Side-chain substitutions in a nanobody against a thioredoxin family protein

The target, a thioredoxin family protein from Gammaproteobacteria: MKKIRIYVRRGCHLCERLLEELMPLVRDQMLLDVVDIESRSEWKEKFKTQIPVVEYEGKFVCRYKLDVSAIRRILANLGES

The starting nanobody: EVQLVESGGGLVQPGGSLTLSCAASGFTFSFAAMAWYRQAPGKKRELVAGIYGSIPLYYMDSVKGRFTISRDNAKNSVYLQMNSLRAEDTAVYYCAAQERSRGGDDEAYDYWGQGTLVTVSS

Folding the sequences together gives this model.
Amino acid sequence: MKKIRIYVRRGCHLCERLLEELMPLVRDQMLLDVVDIESRSEWKEKFKTQIPVVEYEGKFVCRYKLDVSAIRRILANLGES
Amino acid sequence: EVQLVESGGGLVQPGGSLTLSCAASGFTFSFAAMAWYRQAPGKKRELVAGIYGSIPLYYMDSVKGRFTISRDNAKNSVYLQMNSLRAEDTAVYYCAAQERSRGGDDEAYDYWGQGTLVTVSS
């Protein structure tokens, strides 16, 4: 099953809201891969305060607010791989 | 000292229900990623369900619709409600925690409980 990654940090209300919106869209089709940027210095430097960020297969998808159209395009393409 | 203490395991008939609990202490629980794993005799340990904050992130295919993960930050506890139990659910169930979430890799979990046995037998 393919993974979709979300970069977050502790106490991030935008992160929680994005996860609440994303989970039902990808339920049963993708795994949510939630990572705290403070667990690695490279993530801290890359993202700093610009979170949440959604990434798929190493590519940027959206940040701050969920891009539902982008998620639906990813879901539509899962059958082609 | 960090502790994860599982409870609620036991012997149950097929179709029955159990609620597993995991009480956490010694670390900052509120934003830890929590998971339930299980291991049956002779099998690899497998991820059953995962939760971040109040958001369930994952259920393995064979338990979807039957198991529900939840947490109560006031009690520093995570739960696994297991309904419609089957013989293949027989395993030792482990609670695991990442104090800072790093994804679903087993080696990324900082703390593990000792396990609680669930036996589903007619």
């Amino acid at each position: 099953m393919k993974k979709i990654r979300i970069y977050v940090r502790r106490g991030c209300h935008l992160c929680e809201r994005l996860l609440e919106e994303l989970m039902p869209l990808v339920r049963d089709q993708m795994l949510l891969d939630v990572v705290d940027i403070e667990s690695r210095s490279e993530w801290k430097e890359k993202f700093k305060t610009q979170i949440p960020v959604v990434e798929y297969e190493g590519k940027f998808v959206c940040r701050y607010k969920l891009d539902v159209s982008a998620i639906r395009r990813i879901l539509a393409n899962l059958g082609e791989s | 000292e960090v502790q994860l203490v599982e409870s609620g395991g036991g012997l149950v008939q097929p179709g029955g229900s159990l609620t597993l609990s995991c009480a956490a202490s010694g670390f900052t629980f509120s934003f830890a990623a929590m998971a339930w794993y299980r291991q049956a005799p002779g099998k690899k340990r497998e991820l059953v369900a995962g939760i971040y904050g109040s958001i369930p992130l994952y259920y393995m295919d064979s338990v979807k619709g039957r198991f529900t993960i939840s947490r109560d930050n006031a009690k520093n506890s995570v739960y696994l409600q297991m309904n419609s139990l089957r013989a293949e659910d027989t395993a030792v169930y482990y609670c695991a925690a990442q104090e800072r979430s790093r994804g679903g890799d087993d080696e990324a979990y900082d703390y593990w409980g000792q396990g609680t046995l669930v036996t589903v037998s007619s």

In the starting model, the nanobody's CDR2 covered a largely hydrophobic patch that included target strand residues Val8, Leu31, Leu32 and Val34 and helix residues Leu19 and Met23. CDR3 met the target's more polar Asp36, Glu38 and Ser39, while CDR1 lay against its Arg10 loop. Numbering is sequential along each chain and follows no antibody scheme.

All structures were computer-generated, and each effect on binding was predicted by scoring them, with nothing measured. Every mutant was built from and compared with the best design so far, called the reference.

1. The first mutant carried glutamine in place of Thr28, a CDR1 residue that grazed target Arg10. It ranked about level with the reference and was set aside. Gln28 formed a hydrogen bond to Arg10, but such a bond may do little more than replace one made with water.

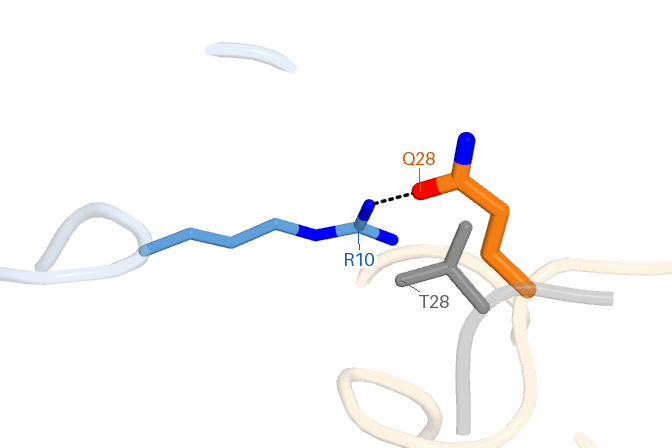
Glutamine (orange) in place of Thr28 (gray), with target Arg10 (blue). Each close-up shows one of several predicted models, with close polar atoms joined by dashes; the text follows the consensus of the predictions, so the two can differ.

2. In CDR3, glutamine was tried in place of Glu99, which also made only light contact with target Arg10. The mutant was predicted to bind worse and could not be placed reliably on the target. Glutamine keeps the shape of glutamate without its charge, so attraction to the arginine may have mattered.

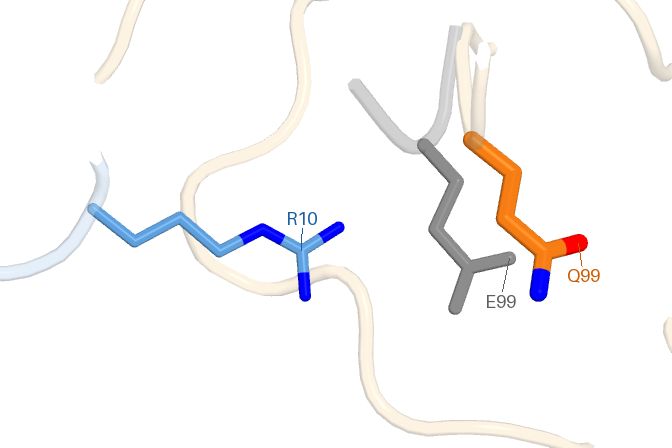
Glutamine in place of Glu99, overlaid on the reference pose, with target Arg10.

3. Proline went in place of Ser101, a CDR3 residue hydrogen-bonded to the backbones of target Val34 and Asp36. This mutant ranked higher and became the reference. Pro101 gave up the Val34 bond, kept the main-chain pairing with Asp36 and bonded through its backbone to target Ser39. Its ring restricts backbone rotation and may have held the loop in a suitable shape.

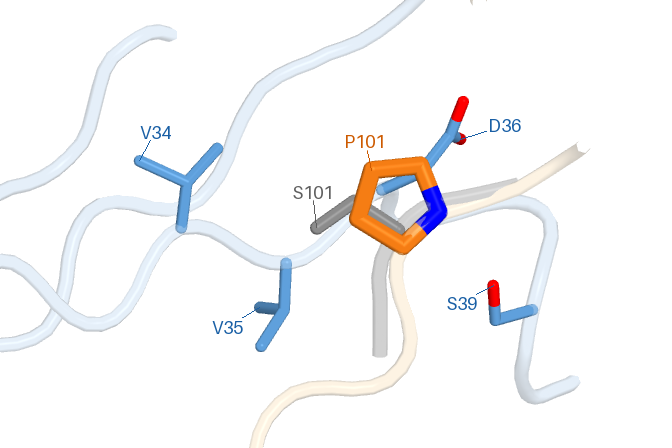
Proline in place of Ser101, with target Val34, Val35, Asp36 and Ser39.

4. Glutamate was put in place of Thr28, which now rested against target Arg10. Predicted binding was essentially unchanged, and threonine stayed. Glu28 lay against the arginine too, but formed no salt bridge, a reminder that neighboring opposite charges need not pair.

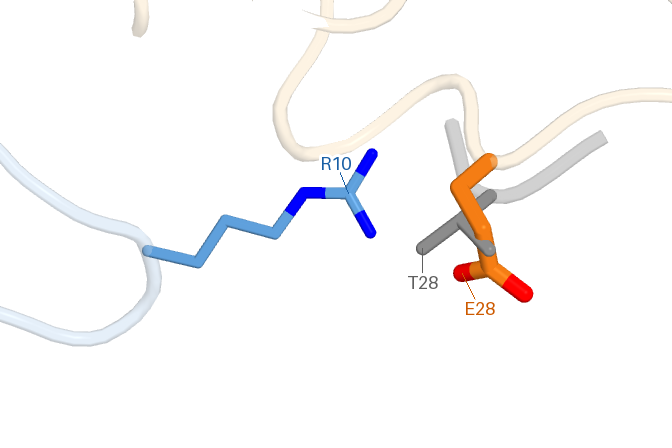
Glutamate in place of Thr28, with target Arg10.

5. The same contact with target Arg10 was tested with tryptophan in place of Thr28. By the model, this mutant was far less likely to bind, and its pose was uncertain. Since glutamine and glutamate had been tolerated, the large, rigid indole was probably hard to accommodate.

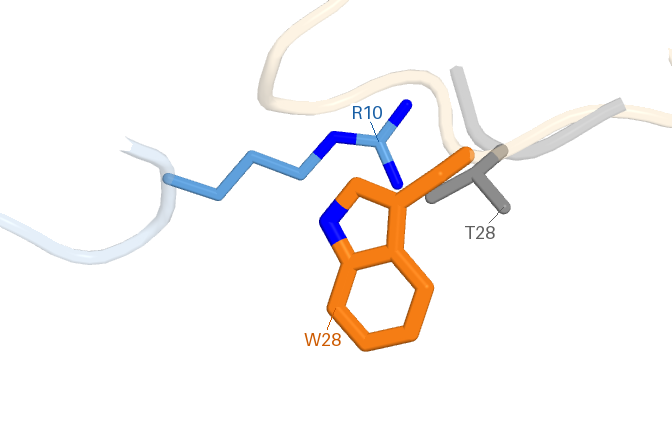
Tryptophan in place of Thr28, overlaid on the reference pose, with target Arg10.

6. In CDR2, asparagine went in place of Tyr58, which leaned on target Leu31. The result was superior by the score and was carried forward. Asn58 contacted both Leu31 and Leu32 and hydrogen-bonded to the Leu32 backbone, suggesting that a short amide suited this strand's free polar groups. Elsewhere, nanobody framework residue Lys64 gained a bond to the backbone of target Arg27, while nanobody Ile55 and Leu57 lost their packing with target Met23 and Val34, respectively.

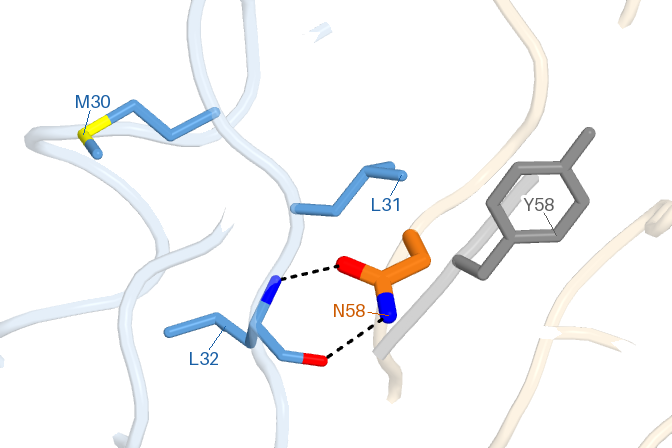
Asparagine in place of Tyr58, with target Met30, Leu31 and Leu32.

7. Asparagine was tried in place of Arg100 in CDR3. The arginine formed a salt bridge with target Asp36, touched Glu38, bonded through its backbone to Ser39 and lay against the similarly charged Arg10. The substitution brought a predicted loss. Asn100 only brushed Arg10 and Ser39, and nanobody Glu99 lost its backbone bond to Arg10, although Pro101 gained packing with target Asp36. Reaching the acidic patch apparently outweighed any repulsion between the arginines.

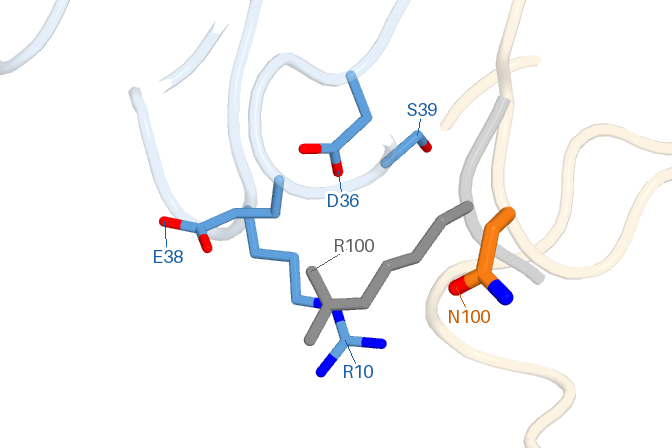
Asparagine in place of Arg100, with target Arg10, Asp36, Glu38 and Ser39.

8. Leucine went in place of Gly53, a CDR2 residue with no consistent target contact. Predicted to bind better, this mutant became the reference. Leu53 settled against Glu16 on the target helix, nanobody Ile55 regained target Met23, and Pro101 met target Val34. The leucine probably filled vacant space, since even a glutamate offers methylene groups for nonpolar contact.

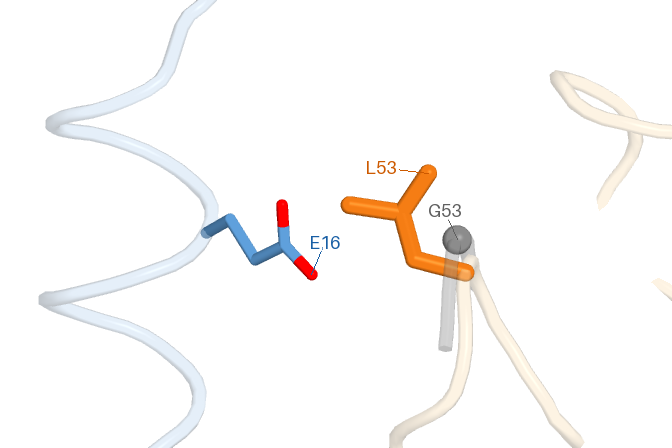
Leucine in place of Gly53, with target Glu16.

9. This mutant combined histidine in place of Phe31 in CDR1 with leucine in place of Arg102 in CDR3. The old residues lay against target Arg10 and Ser39, respectively. It ranked far lower. His31 kept its contact and added a hydrogen bond to Arg10, Leu102 touched target Ser39 and Trp43, and CDR2 gained contacts with target Glu16. However, nanobody Glu99 and Pro101 lost their backbone bonds to Arg10 and Ser39, and Arg100 its packing with Arg10. CDR3 may have been unsettled, though neither substitution could be blamed alone.

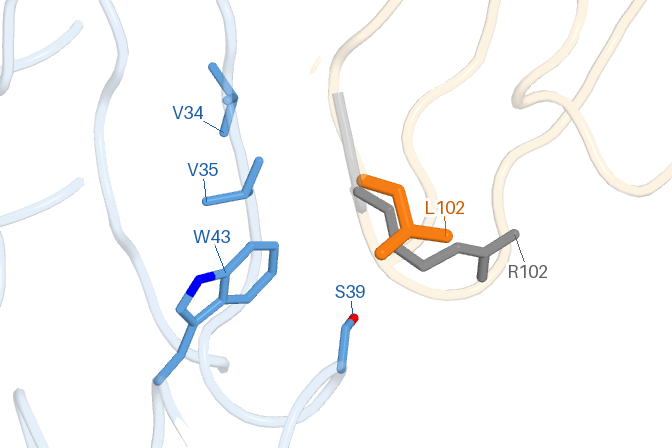
Leucine in place of Arg102, with target Val34, Val35, Ser39 and Trp43.

10. Phenylalanine was put in place of Gly103, where CDR3 skimmed target Asp33, Val34 and Val35. The predicted loss was large, and no dependable pose emerged. The loop may have passed too close to the strand to admit a ring, or needed a backbone conformation that favors glycine.

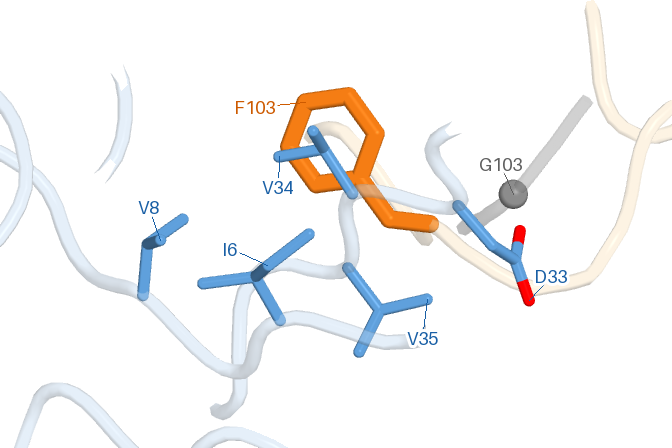
Phenylalanine in place of Gly103, overlaid on the reference pose, with target Ile6, Val8, Asp33, Val34 and Val35.

11. Leucines went in place of both Ala33 in CDR1, which had no stable target contact, and Gly104 in CDR3, whose backbone bonded to target Asp33. The model rated this mutant more likely to bind, and both substitutions were kept. Leu104 traded that bond for packing against target Lys3, Leu31 and Asp33, while Leu33 just reached target Val34. Nanobody Arg102 also gained contact with target Trp43. Better coverage of the strands was a plausible cause, but the substitutions were not tested separately.

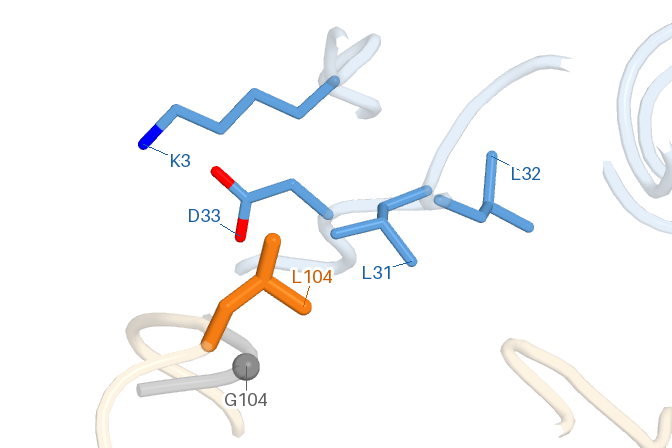
Leucine in place of Gly104, with target Lys3, Leu31, Leu32 and Asp33.

12. Valine was tried in place of Pro56, a CDR2 residue in glancing contact with target Met23. The mutant was inferior by the score. Val56 only grazed target Met23 and Leu32, but other contacts shifted. Nanobody Leu57 and Gly103 gained main-chain bonds to the target strand, and Asp105 a salt bridge with target Lys3. Meanwhile, Asn58 lost its hold on target Leu32, and Lys64 its bond to target Arg27. Proline seemed to matter by positioning other residues.

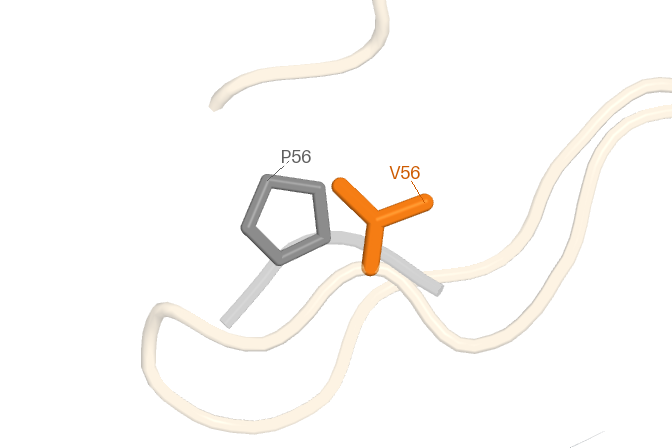
Valine in place of Pro56, with no target residue near enough to be drawn.

13. Next came tyrosine in place of Pro56, at the same fringe of target Met23. It ranked below the reference. Tyr56 made slight contact with target Met23 and Arg27, and nanobody Leu57 regained target Val34, but the bond from Lys64 to Arg27 disappeared again. That shared loss supported a role for proline in shaping the loop.

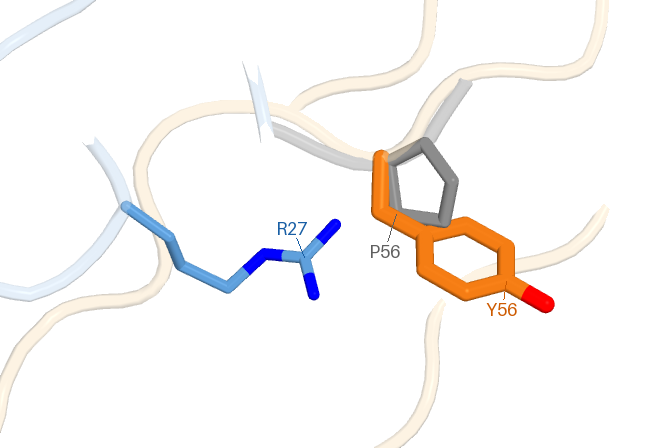
Tyrosine in place of Pro56, with target Arg27.

14. Asparagine went in place of Phe31, whose ring lay against target Arg10. The model judged binding less likely. Asn31 still contacted Arg10, and nanobody Gly103 gained a main-chain bond with target Val34. Yet CDR3 lost backbone bonds from Glu99 to target Arg10 and from Arg100 to target Ser39, along with its packing against target Trp43. The phenyl ring may have steadied Arg10 and the adjoining CDR3 contacts.

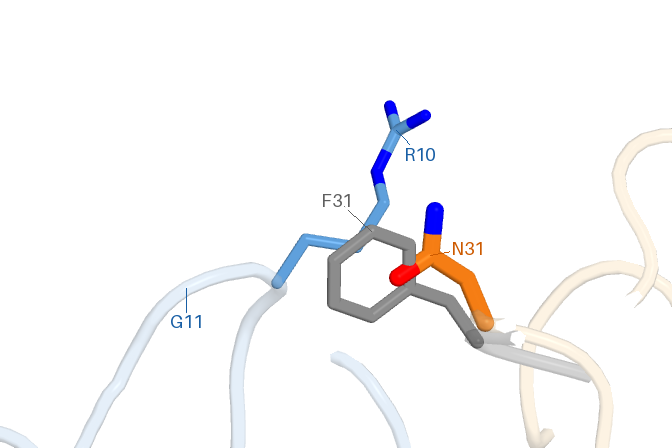
Asparagine in place of Phe31, with target Arg10 and Gly11.

15. In CDR2, valine was put in place of Ile55, which sat on target helix residues Leu19, Glu20 and Met23. The ranking hardly moved, so isoleucine remained. Val55 kept the same partners, and neighboring Ser54 gained hydrogen bonds to target Glu16 and Glu20. Either branched side chain appeared sufficient to cover this surface.

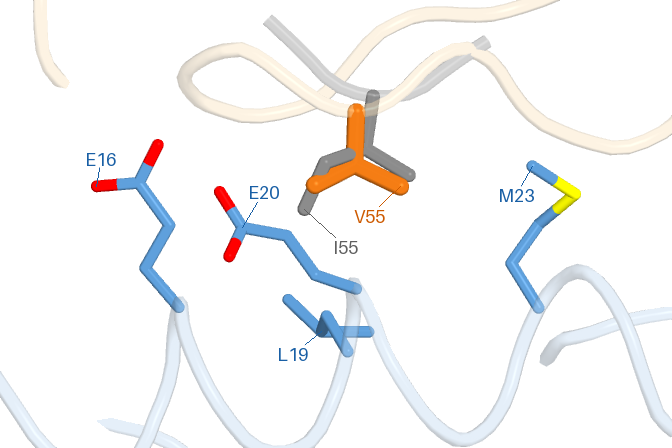
Valine in place of Ile55, with target Glu16, Leu19, Glu20 and Met23.

16. Tryptophan was tried in place of Leu104, which spanned target Lys3, Leu31 and Asp33. This mutant was predicted to bind worse. Trp104 retained Leu31 and Asp33 and bonded to the backbone of target Leu32, but lost Lys3. The flat indole probably fitted the strands less well than a compact aliphatic group.

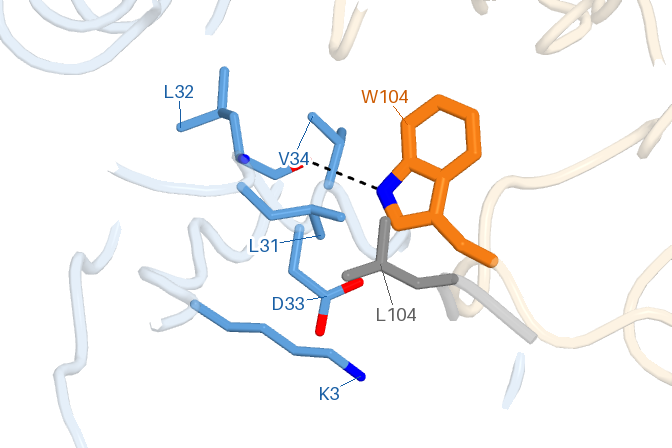
Tryptophan in place of Leu104, with target Lys3, Leu31, Leu32, Asp33 and Val34.

17. Tryptophan in place of Tyr52 was paired with histidine in place of Arg102. The CDR2 tyrosine nestled against target Val8, Leu19 and Val34, and the arginine against target Trp43. The score was much the same, and neither was adopted. Trp52 kept the tyrosine's partners, His102 touched target Ser39 and Trp43, and nanobody Leu57 reached target Leu19. The hydrophobic patch seemed to accept either aromatic ring, though opposing effects could have cancelled.

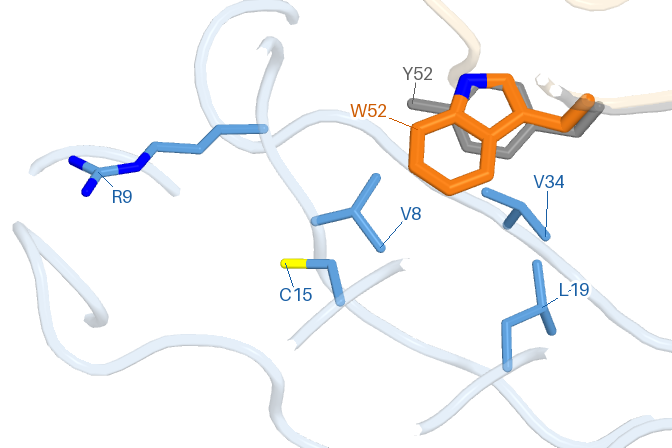
Tryptophan in place of Tyr52, with target Val8, Arg9, Cys15, Leu19 and Val34.

18. Isoleucine went in place of Leu104, again over target Lys3, Leu31 and Asp33. There was no clear predicted gain or loss, and leucine stayed. Ile104 preserved that packing and added a backbone bond to Asp33. Size and aliphatic character apparently counted for more than the position of the branch.

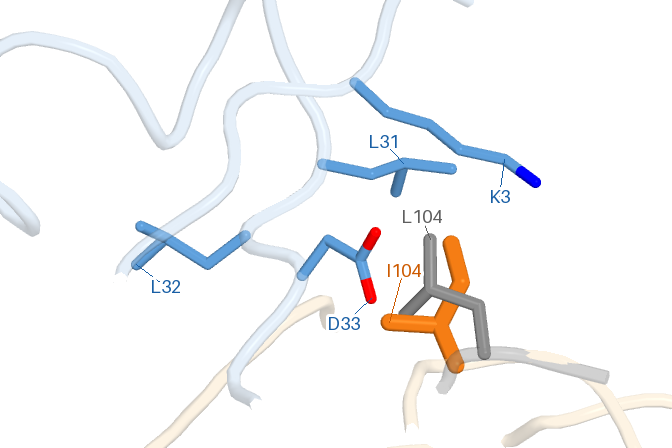
Isoleucine in place of Leu104, with target Lys3, Leu31, Leu32 and Asp33.

19. Serine was put in place of Arg102, which leaned on target Trp43. The mutant ranked alongside the reference and did not replace it. Ser102 had only faint contact with target Val34, Val35, Ser39 and Trp43, suggesting that the arginine's length and charge contributed little.

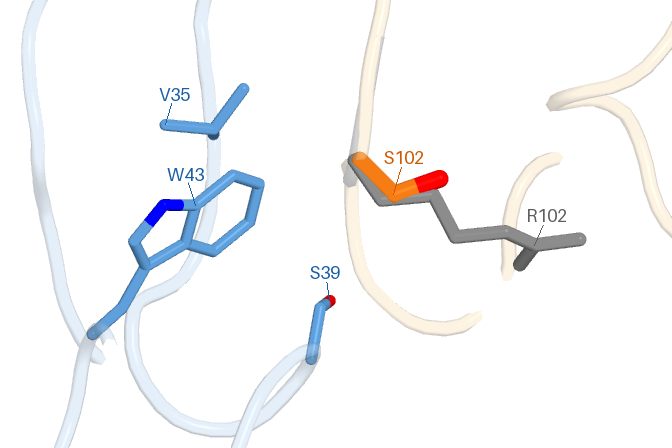
Serine in place of Arg102, with target Val35, Ser39 and Trp43.

The best design overall was mutant 11, which carried leucines in place of Ala33, Gly53 and Gly104, asparagine in place of Tyr58 and proline in place of Ser101. It ranked far higher than the starting nanobody, and its interface was predicted with confidence.

Its sequence: EVQLVESGGGLVQPGGSLTLSCAASGFTFSFALMAWYRQAPGKKRELVAGIYLSIPLNYMDSVKGRFTISRDNAKNSVYLQMNSLRAEDTAVYYCAAQERPRGLDDEAYDYWGQGTLVTVSS

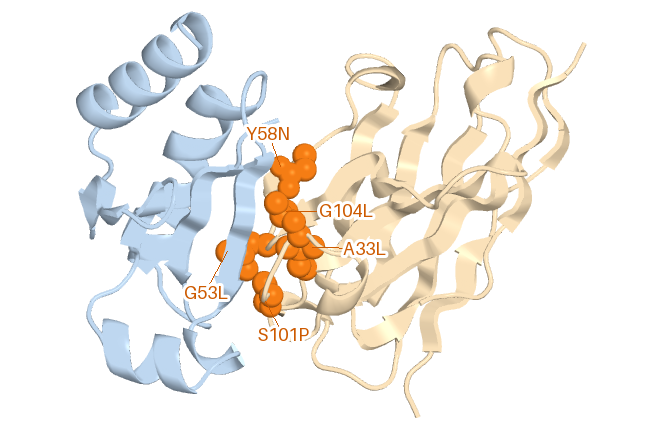
The whole final complex, with the target pale blue, the nanobody pale orange and the side chains that differ from the start as orange spheres.

Against this target, the predictions favored a largely hydrophobic CDR2: an aromatic residue at 52 over target Val8, Leu19 and Val34, with leucine at 53 and isoleucine or valine at 55 along the helix. On the target strands, they favored asparagine at 58 to bond with the Leu32 backbone, and leucine or isoleucine at 104, both tested only alongside nanobody Leu33. On the polar side, the preferred nanobody residues were Phe31 and an acidic Glu99 beside target Arg10, and a long, positive Arg100 reaching target Asp36. Prolines at 56 and 101 probably supplied loop shape, while position 102 could shrink to serine.

The predictions argued against tryptophan at nanobody positions 28 and 104, phenylalanine at 103, and histidine at 31 combined with leucine at 102. Extra hydrogen bonds alone were a poor guide to predicted binding, especially when existing packing or backbone bonds were lost in exchange.